# Substitutions in a nanobody modelled against FlgN

An aspartate sat at the centre of the site, on a helical surface where charged side chains surrounded a patch of leucine and valine. The target was FlgN from Sulfurihydrogenibium, and the binder was a nanobody (VHH). Every structure and every effect on binding described here was computed by a predictive model, and none was measured.

Target sequence: MGKKEIQDLFERLKDLLLVEKDLIVKAINDSQAVDQLNKVVEEKREVLLKLANYNPEDFKGFENMVREIQDLSKSNMILSQANLKFIESVFDSIFENASTYSTEGQIKKQSSSIINKKA

Starting nanobody: EVQLVESGGGLVQPGGSLRLSCAASGFDFGYYYMYWVRQAPGKGLEWVSEISRSLGITKYADSVEGRFTISRDNAKNTLYLQMNSLRPEDTAVYYCAKDDDHSLPIDVEELSRGQGTLVTVSS

Predicted starting complex, target first:
């Protein structure tokens, strides 16, 4: 019976990661997507804590599901970082429009440009 | 506000079929597991079926497996239960339900559910 519970937990985790991917994309401009993303993170933690109760040998046979979960997790991390970098570049542009500095080189002309502070 | 509105219940003879529908509103339907639960006369709530958010994974109580099919249409915010080969013991009020707090294991008494639709299986 432990294999059935492990199967169910991995299925739930994979489903959560697919929902997370969609929510990361929406979170740029939807505050309700941010709230839903927080709930997804909490559910992921609960599932992972339940999985942590098993011994490593109990996971034999789940190598493909683990790989899929790892790939989805990595993809979601990349998407989340891309969102953060996009937001930072917009704010860098806004603050640079207050006329302090442009890092596009010394030849850069004054314009309403995107800020350049760190992304 | 969360609203779940079940329909499609009625009186049917043993061996017959019914299709239940649940119209959902007030929440982002596609991000939640959805459930059918039922309450037979004089009994407590019984979990009947669930369907995952994106993967389309379905699970059923032993008493209905092979006869009932849960499905969802996320574009229409609608959950369905196709009930075939109905038996008198399937007589119950059927509720569409949603998990508000994503807790594990699922406690059917704590699910948000609608008003229900009555299914009566009788000669």
């Amino acid at each position: 019976m432990g294999k059935k519970e492990i199967q169910d937990l991995f299925e739930r985790l994979k489903d959560l990661l697919l929902v997370e991917k969609d929510l990361i994309v929406k979170a740029i401009n939807d505050s309700q997507a941010v709230d839903q993303l927080n709930k997804v993170v909490e559910e992921k933690r609960e599932v992972l804590l339940k999985l942590a109760n098993y011994n490593p040998e109990d996971f034999k046979g789940f190598e493909n599901m683990v790989r899929e979960i790892q790939d989805l997790s990595k993809s979601n991390m990349i998407l989340s970082q891309a969102n953060l970098k996009f937001i930072e570049s917009v704010f860098d542009s806004i603050f640079e429009n207050a006329s302090t500095y442009s890092t596009e080189g010394q030849i850069k002309k004054q314009s309403s440009s995107i800020i350049n502070k760190k992304a | 506000e969360v609203q779940l509105v079940e329909s499609g219940g009625g009186l049917v003879q043993p061996g017959g079929s019914l299709r239940l529908s649940c119209a959902a509103s007030g929440f982002d339907f596609g991000y939640y597991y959805m459930y059918w639960v039922r309450q037979a006369p004089g009994k407590g709530l019984e979990w009947v079926s669930e369907i995952s958010r994106s993967l389309g994974i379905t699970k059923y109580a032993d008493s209905v497996e092979g006869r009932f099919t849960i499905s969802r249409d996320n574009a229409k915010n609608t959950l369905y239960l196709q009930m075939n080969s109905l038996r008198p013991e399937d007589t119950a009020v059927y509720y569409c339900a949603k998990d508000d707090d994503h807790s594990l294991p699922i406690d059917v008494e704590e699910l948000s559910r609608g008003q229900g639709t009555l299914v009566t299986v009788s000669s």

Residues were numbered sequentially along each chain, not by an antibody scheme. In the starting model, the nanobody's CDR2 loop met that aspartate, target Asp15. CDR1 reached toward target Val19, Asp22 and Leu23, while CDR3 lay near target Glu43 and Lys50. Each mutant was made from the best design so far, the incumbent, and compared with it.

## L55G

Binder Leu55 in CDR2 rested against target Lys14, Asp15 and Leu18, with a backbone hydrogen bond to Asp15. Replacing it with glycine lowered predicted affinity, and the starting design remained the incumbent.

The model could not place this mutant with confidence. Glycine can still make backbone hydrogen bonds, so the likelier costs were the missing nonpolar side chain and a more flexible loop.

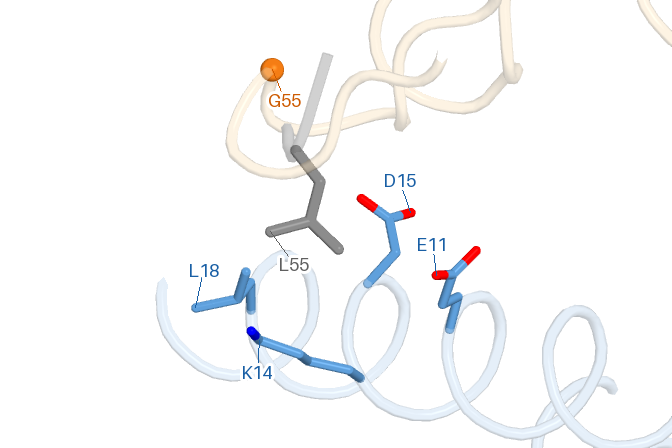
L55G beside target Glu11, Lys14, Asp15 and Leu18, with the old side chain in gray, the new one in orange and target residues in blue. In every panel, a dashed line is a polar contact in that particular model; only those that persist from model to model count as bonds in the text.

## Y33M

Methionine replaced binder Tyr33, a CDR1 residue that lay against target Arg12. The mutant was a poorer predicted binder and was set aside.

No reliable binding arrangement emerged. An aromatic ring offers arginine a flat, electron-rich face, which a flexible methionine probably could not reproduce.

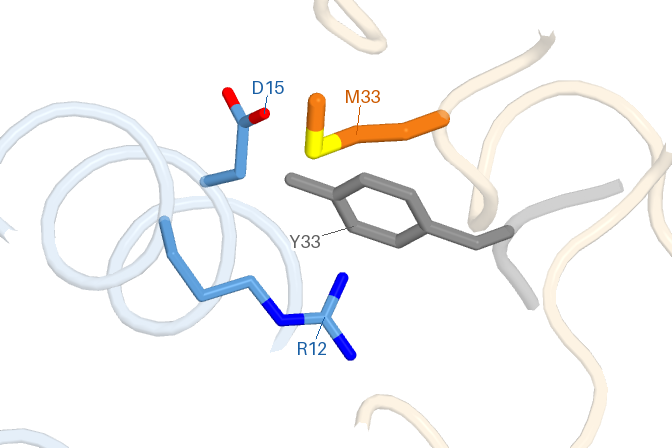
Y33M with target Arg12 and Asp15.

## Y33G

The same tyrosine was changed to glycine, removing the side chain that met target Arg12. This mutant ranked lower than the incumbent, so Tyr33 stayed.

Its position on the target was uncertain. Since neither a long nonpolar chain nor an empty space had replaced tyrosine successfully, the ring itself seemed to matter.

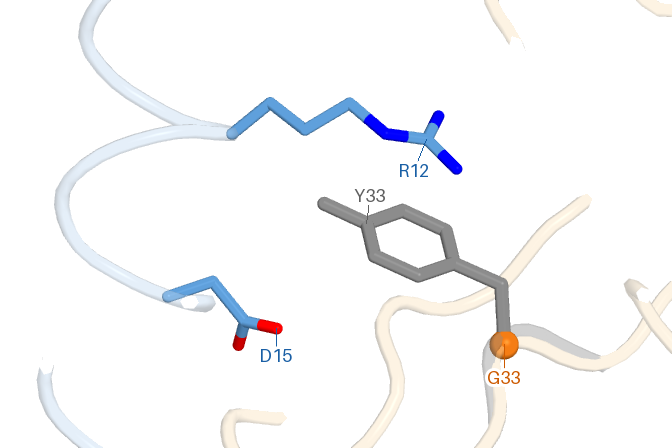
Y33G laid onto the incumbent's pose, near target Arg12 and Asp15.

## G30K

Binder Gly30 in CDR1, which had no consistent contact with the target, became lysine. The result was a predicted gain, and the G30K mutant became the incumbent.

Lys30 formed a salt bridge with target Asp22, although it also came near the like charge of target Lys26. Elsewhere, binder Tyr32 lost its packing against target Gln36, binder His102 lost its packing against target Lys39, and binder Leu104 lost its backbone hydrogen bond to target Glu46. The new charge pair plausibly outweighed these costs.

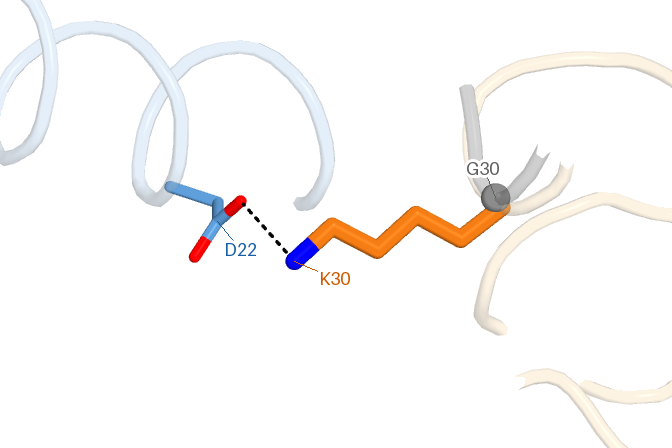
G30K with target Asp22.

## Y31H

Histidine was substituted for binder Tyr31 in CDR1, which covered target Val19, Asp22 and Leu23 and hydrogen-bonded to Asp22 and Lys26. By the model, the mutant was less likely to bind, and it was not kept.

The prediction gave no dependable view of the new contacts. Histidine's smaller, more polar ring may have been a poor cover for the valine and leucine.

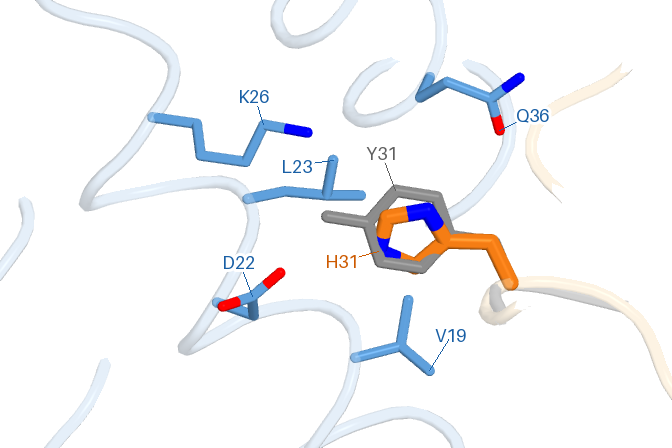
Y31H superimposed on the incumbent's pose, with target Val19, Asp22, Leu23, Lys26 and Gln36.

## I57N

Binder Ile57 in CDR2 leaned on target Glu11 and was exchanged for asparagine. Predicted affinity was essentially unchanged, and the incumbent kept its place.

Asn57 only grazed Glu11, while binder Ser52 gained a hydrogen bond to target Asp15. Either the isoleucine contact had contributed little, or the new bond made up for it.

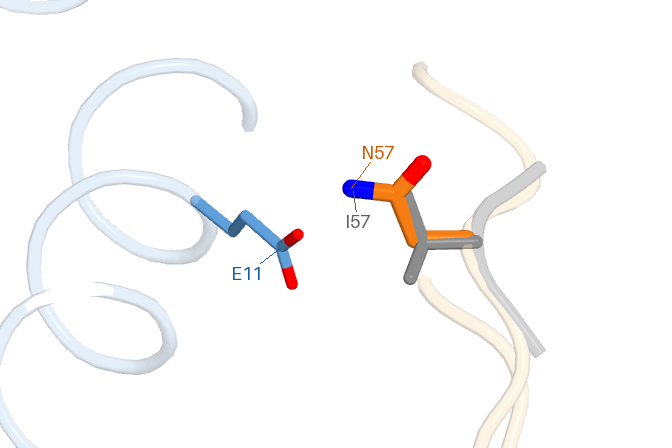
I57N with target Glu11.

## Y35E

Glutamate replaced binder Tyr35, a CDR1 residue in only marginal contact with target Arg12. A large predicted loss followed, and the substitution was dropped.

Glutamate might have paired with the arginine, but the model found no convincing placement for the nanobody. The tyrosine's slight contact did not explain so large an effect. It may have supported the neighbouring loops in a way that a charged side chain could not.

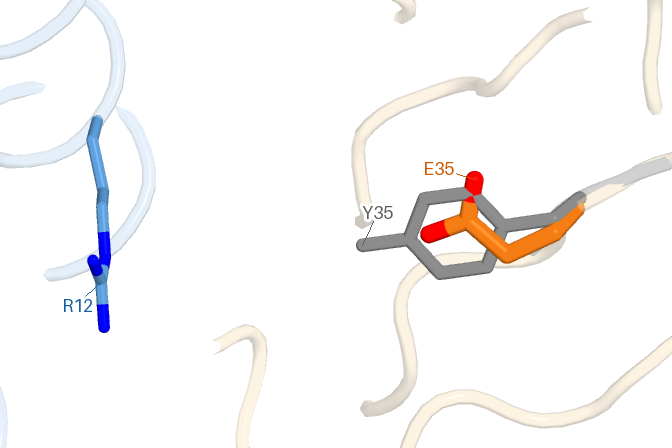
Y35E with target Arg12.

## Y33R

Binder Tyr33, still lying against target Arg12, was changed to arginine. The mutant ranked far lower than the incumbent and was discarded.

The complex could not be modelled with confidence. The substitution removed the ring, as methionine and glycine had, and probably added repulsion by placing a positive charge beside Arg12.

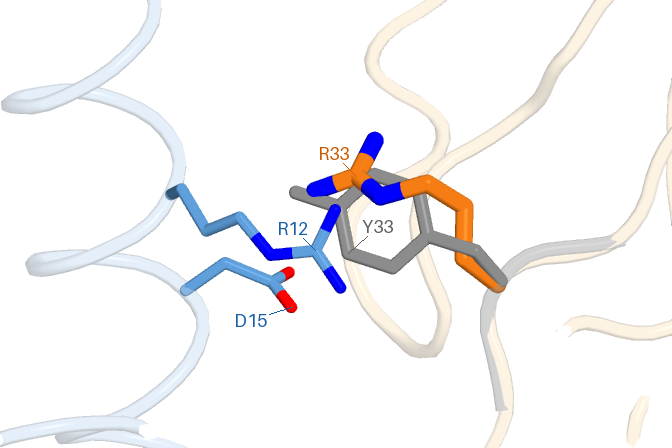
Y33R laid onto the incumbent's pose, with target Arg12 and Asp15.

## R53K

Binder Arg53 in CDR2 formed salt bridges with target Asp15 and Glu43 and a backbone hydrogen bond to Asp15. It also touched target Leu16 and Val19 and sat near the like charge of Arg12. With lysine in its place, predicted affinity was far lower, so arginine was retained.

The mutant had no well-defined pose, despite keeping the positive charge. Arginine's broad guanidinium group can donate hydrogen bonds in several directions, and it probably linked the acids in a way that lysine's amine could not.

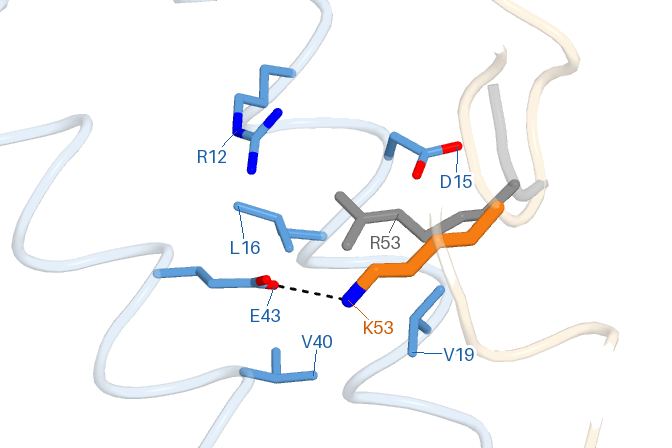
R53K among target Arg12, Asp15, Leu16, Val19, Val40 and Glu43.

## R53E

Glutamate at binder position 53 reversed the charge that had bridged target Asp15 and Glu43. This made a far poorer predicted binder, and the incumbent stood.

The model again left the docking unresolved. Any attraction to target Arg12 was presumably outweighed by the lost salt bridges and by repulsion from the neighbouring acids.

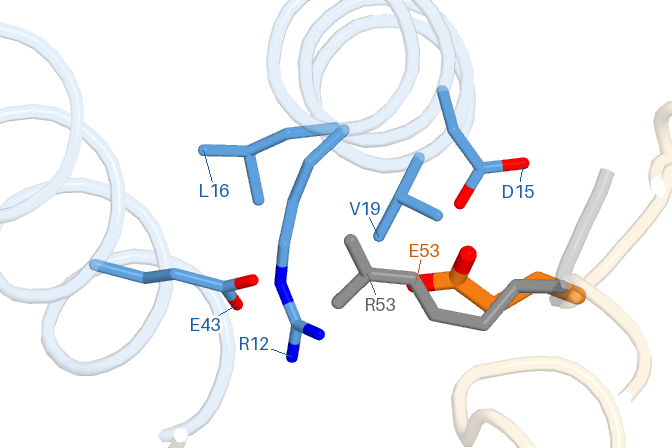
R53E superimposed on the incumbent's pose, with target Arg12, Asp15, Leu16, Val19 and Glu43.

## Y31E

Binder Tyr31, which spanned target Val19, Asp22 and Leu23 and reached Lys26, was replaced by glutamate. The mutant ranked lower and was not carried forward.

The nanobody adopted a different pose, in which Glu31 made no lasting contact with the target. Like histidine, glutamate probably offered too little nonpolar surface, and its charge may also have been repelled by Asp22.

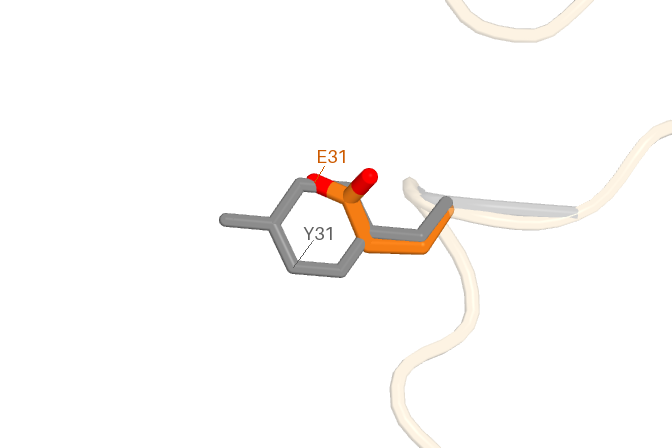
Y31E with the earlier binder laid onto the new pose, where no target residue was close enough to draw.

## S54L

Binder Ser54 in CDR2 touched target Leu18 and made a backbone hydrogen bond to Asp15. Changing it to leucine raised predicted affinity, and the new incumbent carried both G30K and S54L.

Leu54 kept the serine's contacts and extended to target Val19, so fuller burial of the nonpolar patch was the likely benefit. Binder Ser52 also gained a hydrogen bond to target Asp15. In CDR1, Lys30 was no longer close to target Lys26, and Tyr31 lost its hydrogen bonds to target Asp22 and Lys26, which suggested that those bonds were dispensable.

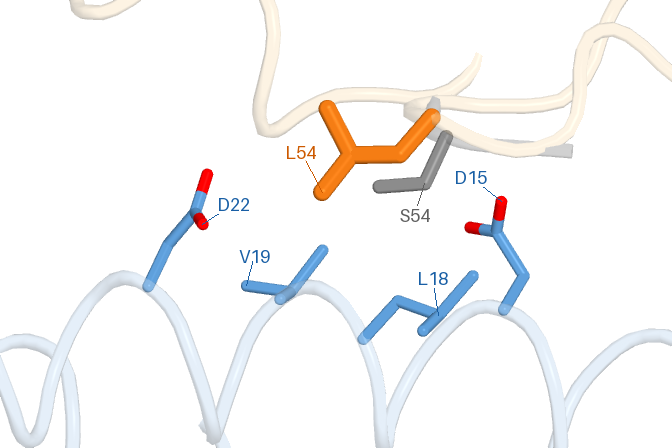
S54L with target Asp15, Leu18, Val19 and Asp22.

## D28T

Threonine replaced binder Asp28 in CDR1, the salt-bridge partner of target Lys26. The mutant ranked about level with the incumbent, which was retained.

Thr28 had no persistent target contact. Binder Tyr31 recovered its hydrogen bonds to target Asp22 and Lys26, and binder Lys30 again approached Lys26. These changes may have cancelled out, or the salt bridge may have been worth little at the rim of the site.

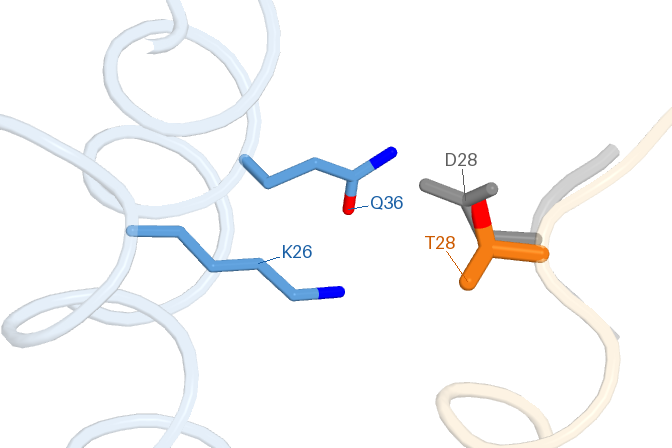
D28T with target Lys26 and Gln36.

## I57T

Binder Ile57, still resting on target Glu11, was changed to threonine. By the model, this mutant was more likely to bind, and I57T joined G30K and S54L in the incumbent.

Thr57 made only glancing contact with Glu11, and binder Ser52 exchanged its hydrogen bond to target Asp15 for simple packing. These contacts did not explain the gain. Threonine keeps isoleucine's branching near the backbone while being smaller and more polar, which might have suited a spot beside an acid. Asparagine lacks that branching, although it had been tried before Leu54 was present.

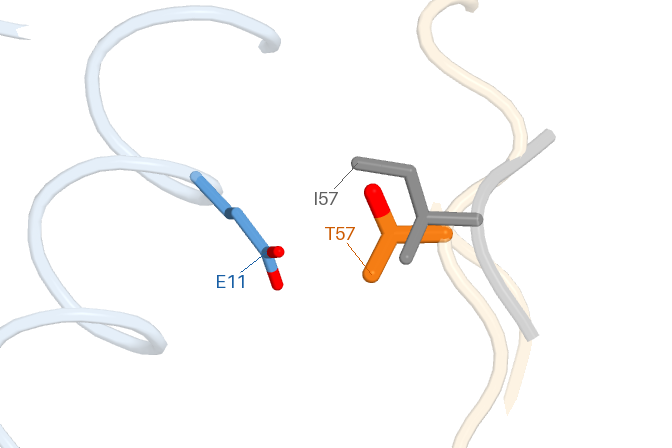
I57T with target Glu11.

## R53N

Asparagine was substituted for binder Arg53, which in this incumbent bridged target Asp15 and Glu43, lay against Asp15 and Val19, and kept its backbone hydrogen bond to Asp15. The predicted loss was large, and the substitution was rejected.

Asn53 retained only packing against Asp15. Binder Tyr33 now touched and hydrogen-bonded to that aspartate, and binder Asp100 gained a backbone hydrogen bond to target Lys39. However, binder Ser52 lost its packing against Asp15, and target Arg12 lost both its salt bridge with binder Asp99 and its contact with binder Leu104. A short, neutral amide apparently could not replace arginine's reach and charge.

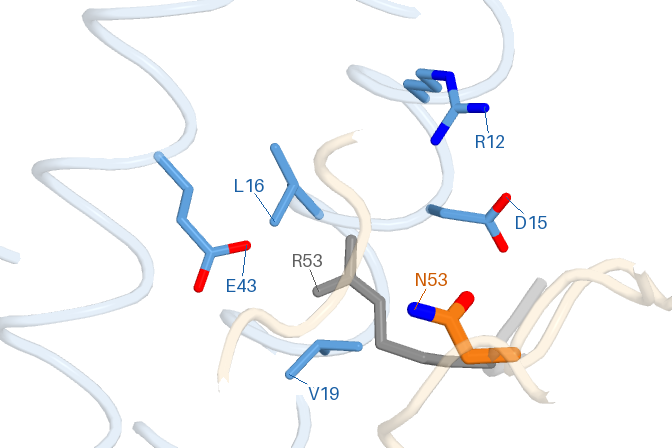
R53N with target Arg12, Asp15, Leu16, Val19 and Glu43.

## The design with G30K, S54L and I57T

The best design overall carried G30K, S54L and I57T. It ranked far higher than the starting nanobody, and its interface was predicted with moderate confidence.

Final nanobody: EVQLVESGGGLVQPGGSLRLSCAASGFDFKYYYMYWVRQAPGKGLEWVSEISRLLGTTKYADSVEGRFTISRDNAKNTLYLQMNSLRPEDTAVYYCAKDDDHSLPIDVEELSRGQGTLVTVSS

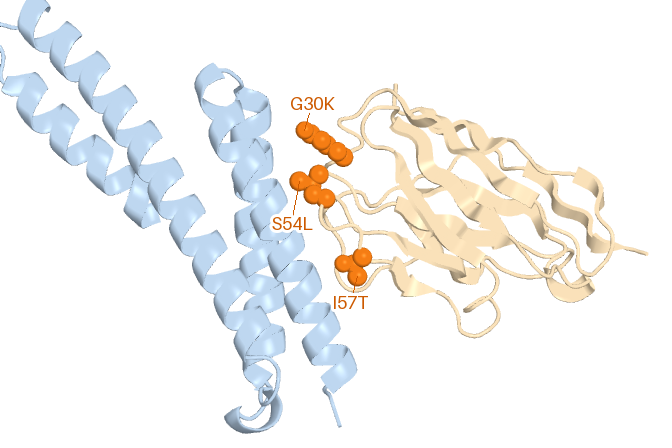
The whole final complex, with the target in pale blue, the binder in pale orange and the side chains changed by G30K, S54L and I57T as orange spheres.

## What the predictions favored against FlgN

The predictions favored an interface built around binder Arg53, which linked target Asp15 and Glu43. Beside it, they favored leucines at binder positions 54 and 55, which together covered target Leu18 and Val19 while making backbone hydrogen bonds to Asp15. In CDR1, the preferred residues were Tyr31 over target Val19 and Leu23, Tyr33 against target Arg12, and Lys30 opposite target Asp22.

The edges were more tolerant, with threonine preferred at binder position 57 and neutral at position 28. The final model also paired binder Lys59 with target Asp8, binder Asp99 with target Arg12, and binder Leu104 with target Arg12 and Lys50, but those positions were never varied.

The changes most strongly disfavored were replacing binder Arg53, even with lysine, and putting arginine at position 33 or glutamate at position 35. The predictions also argued against removing the Leu55 side chain or trading Tyr31 or Tyr33 for smaller or nonaromatic residues.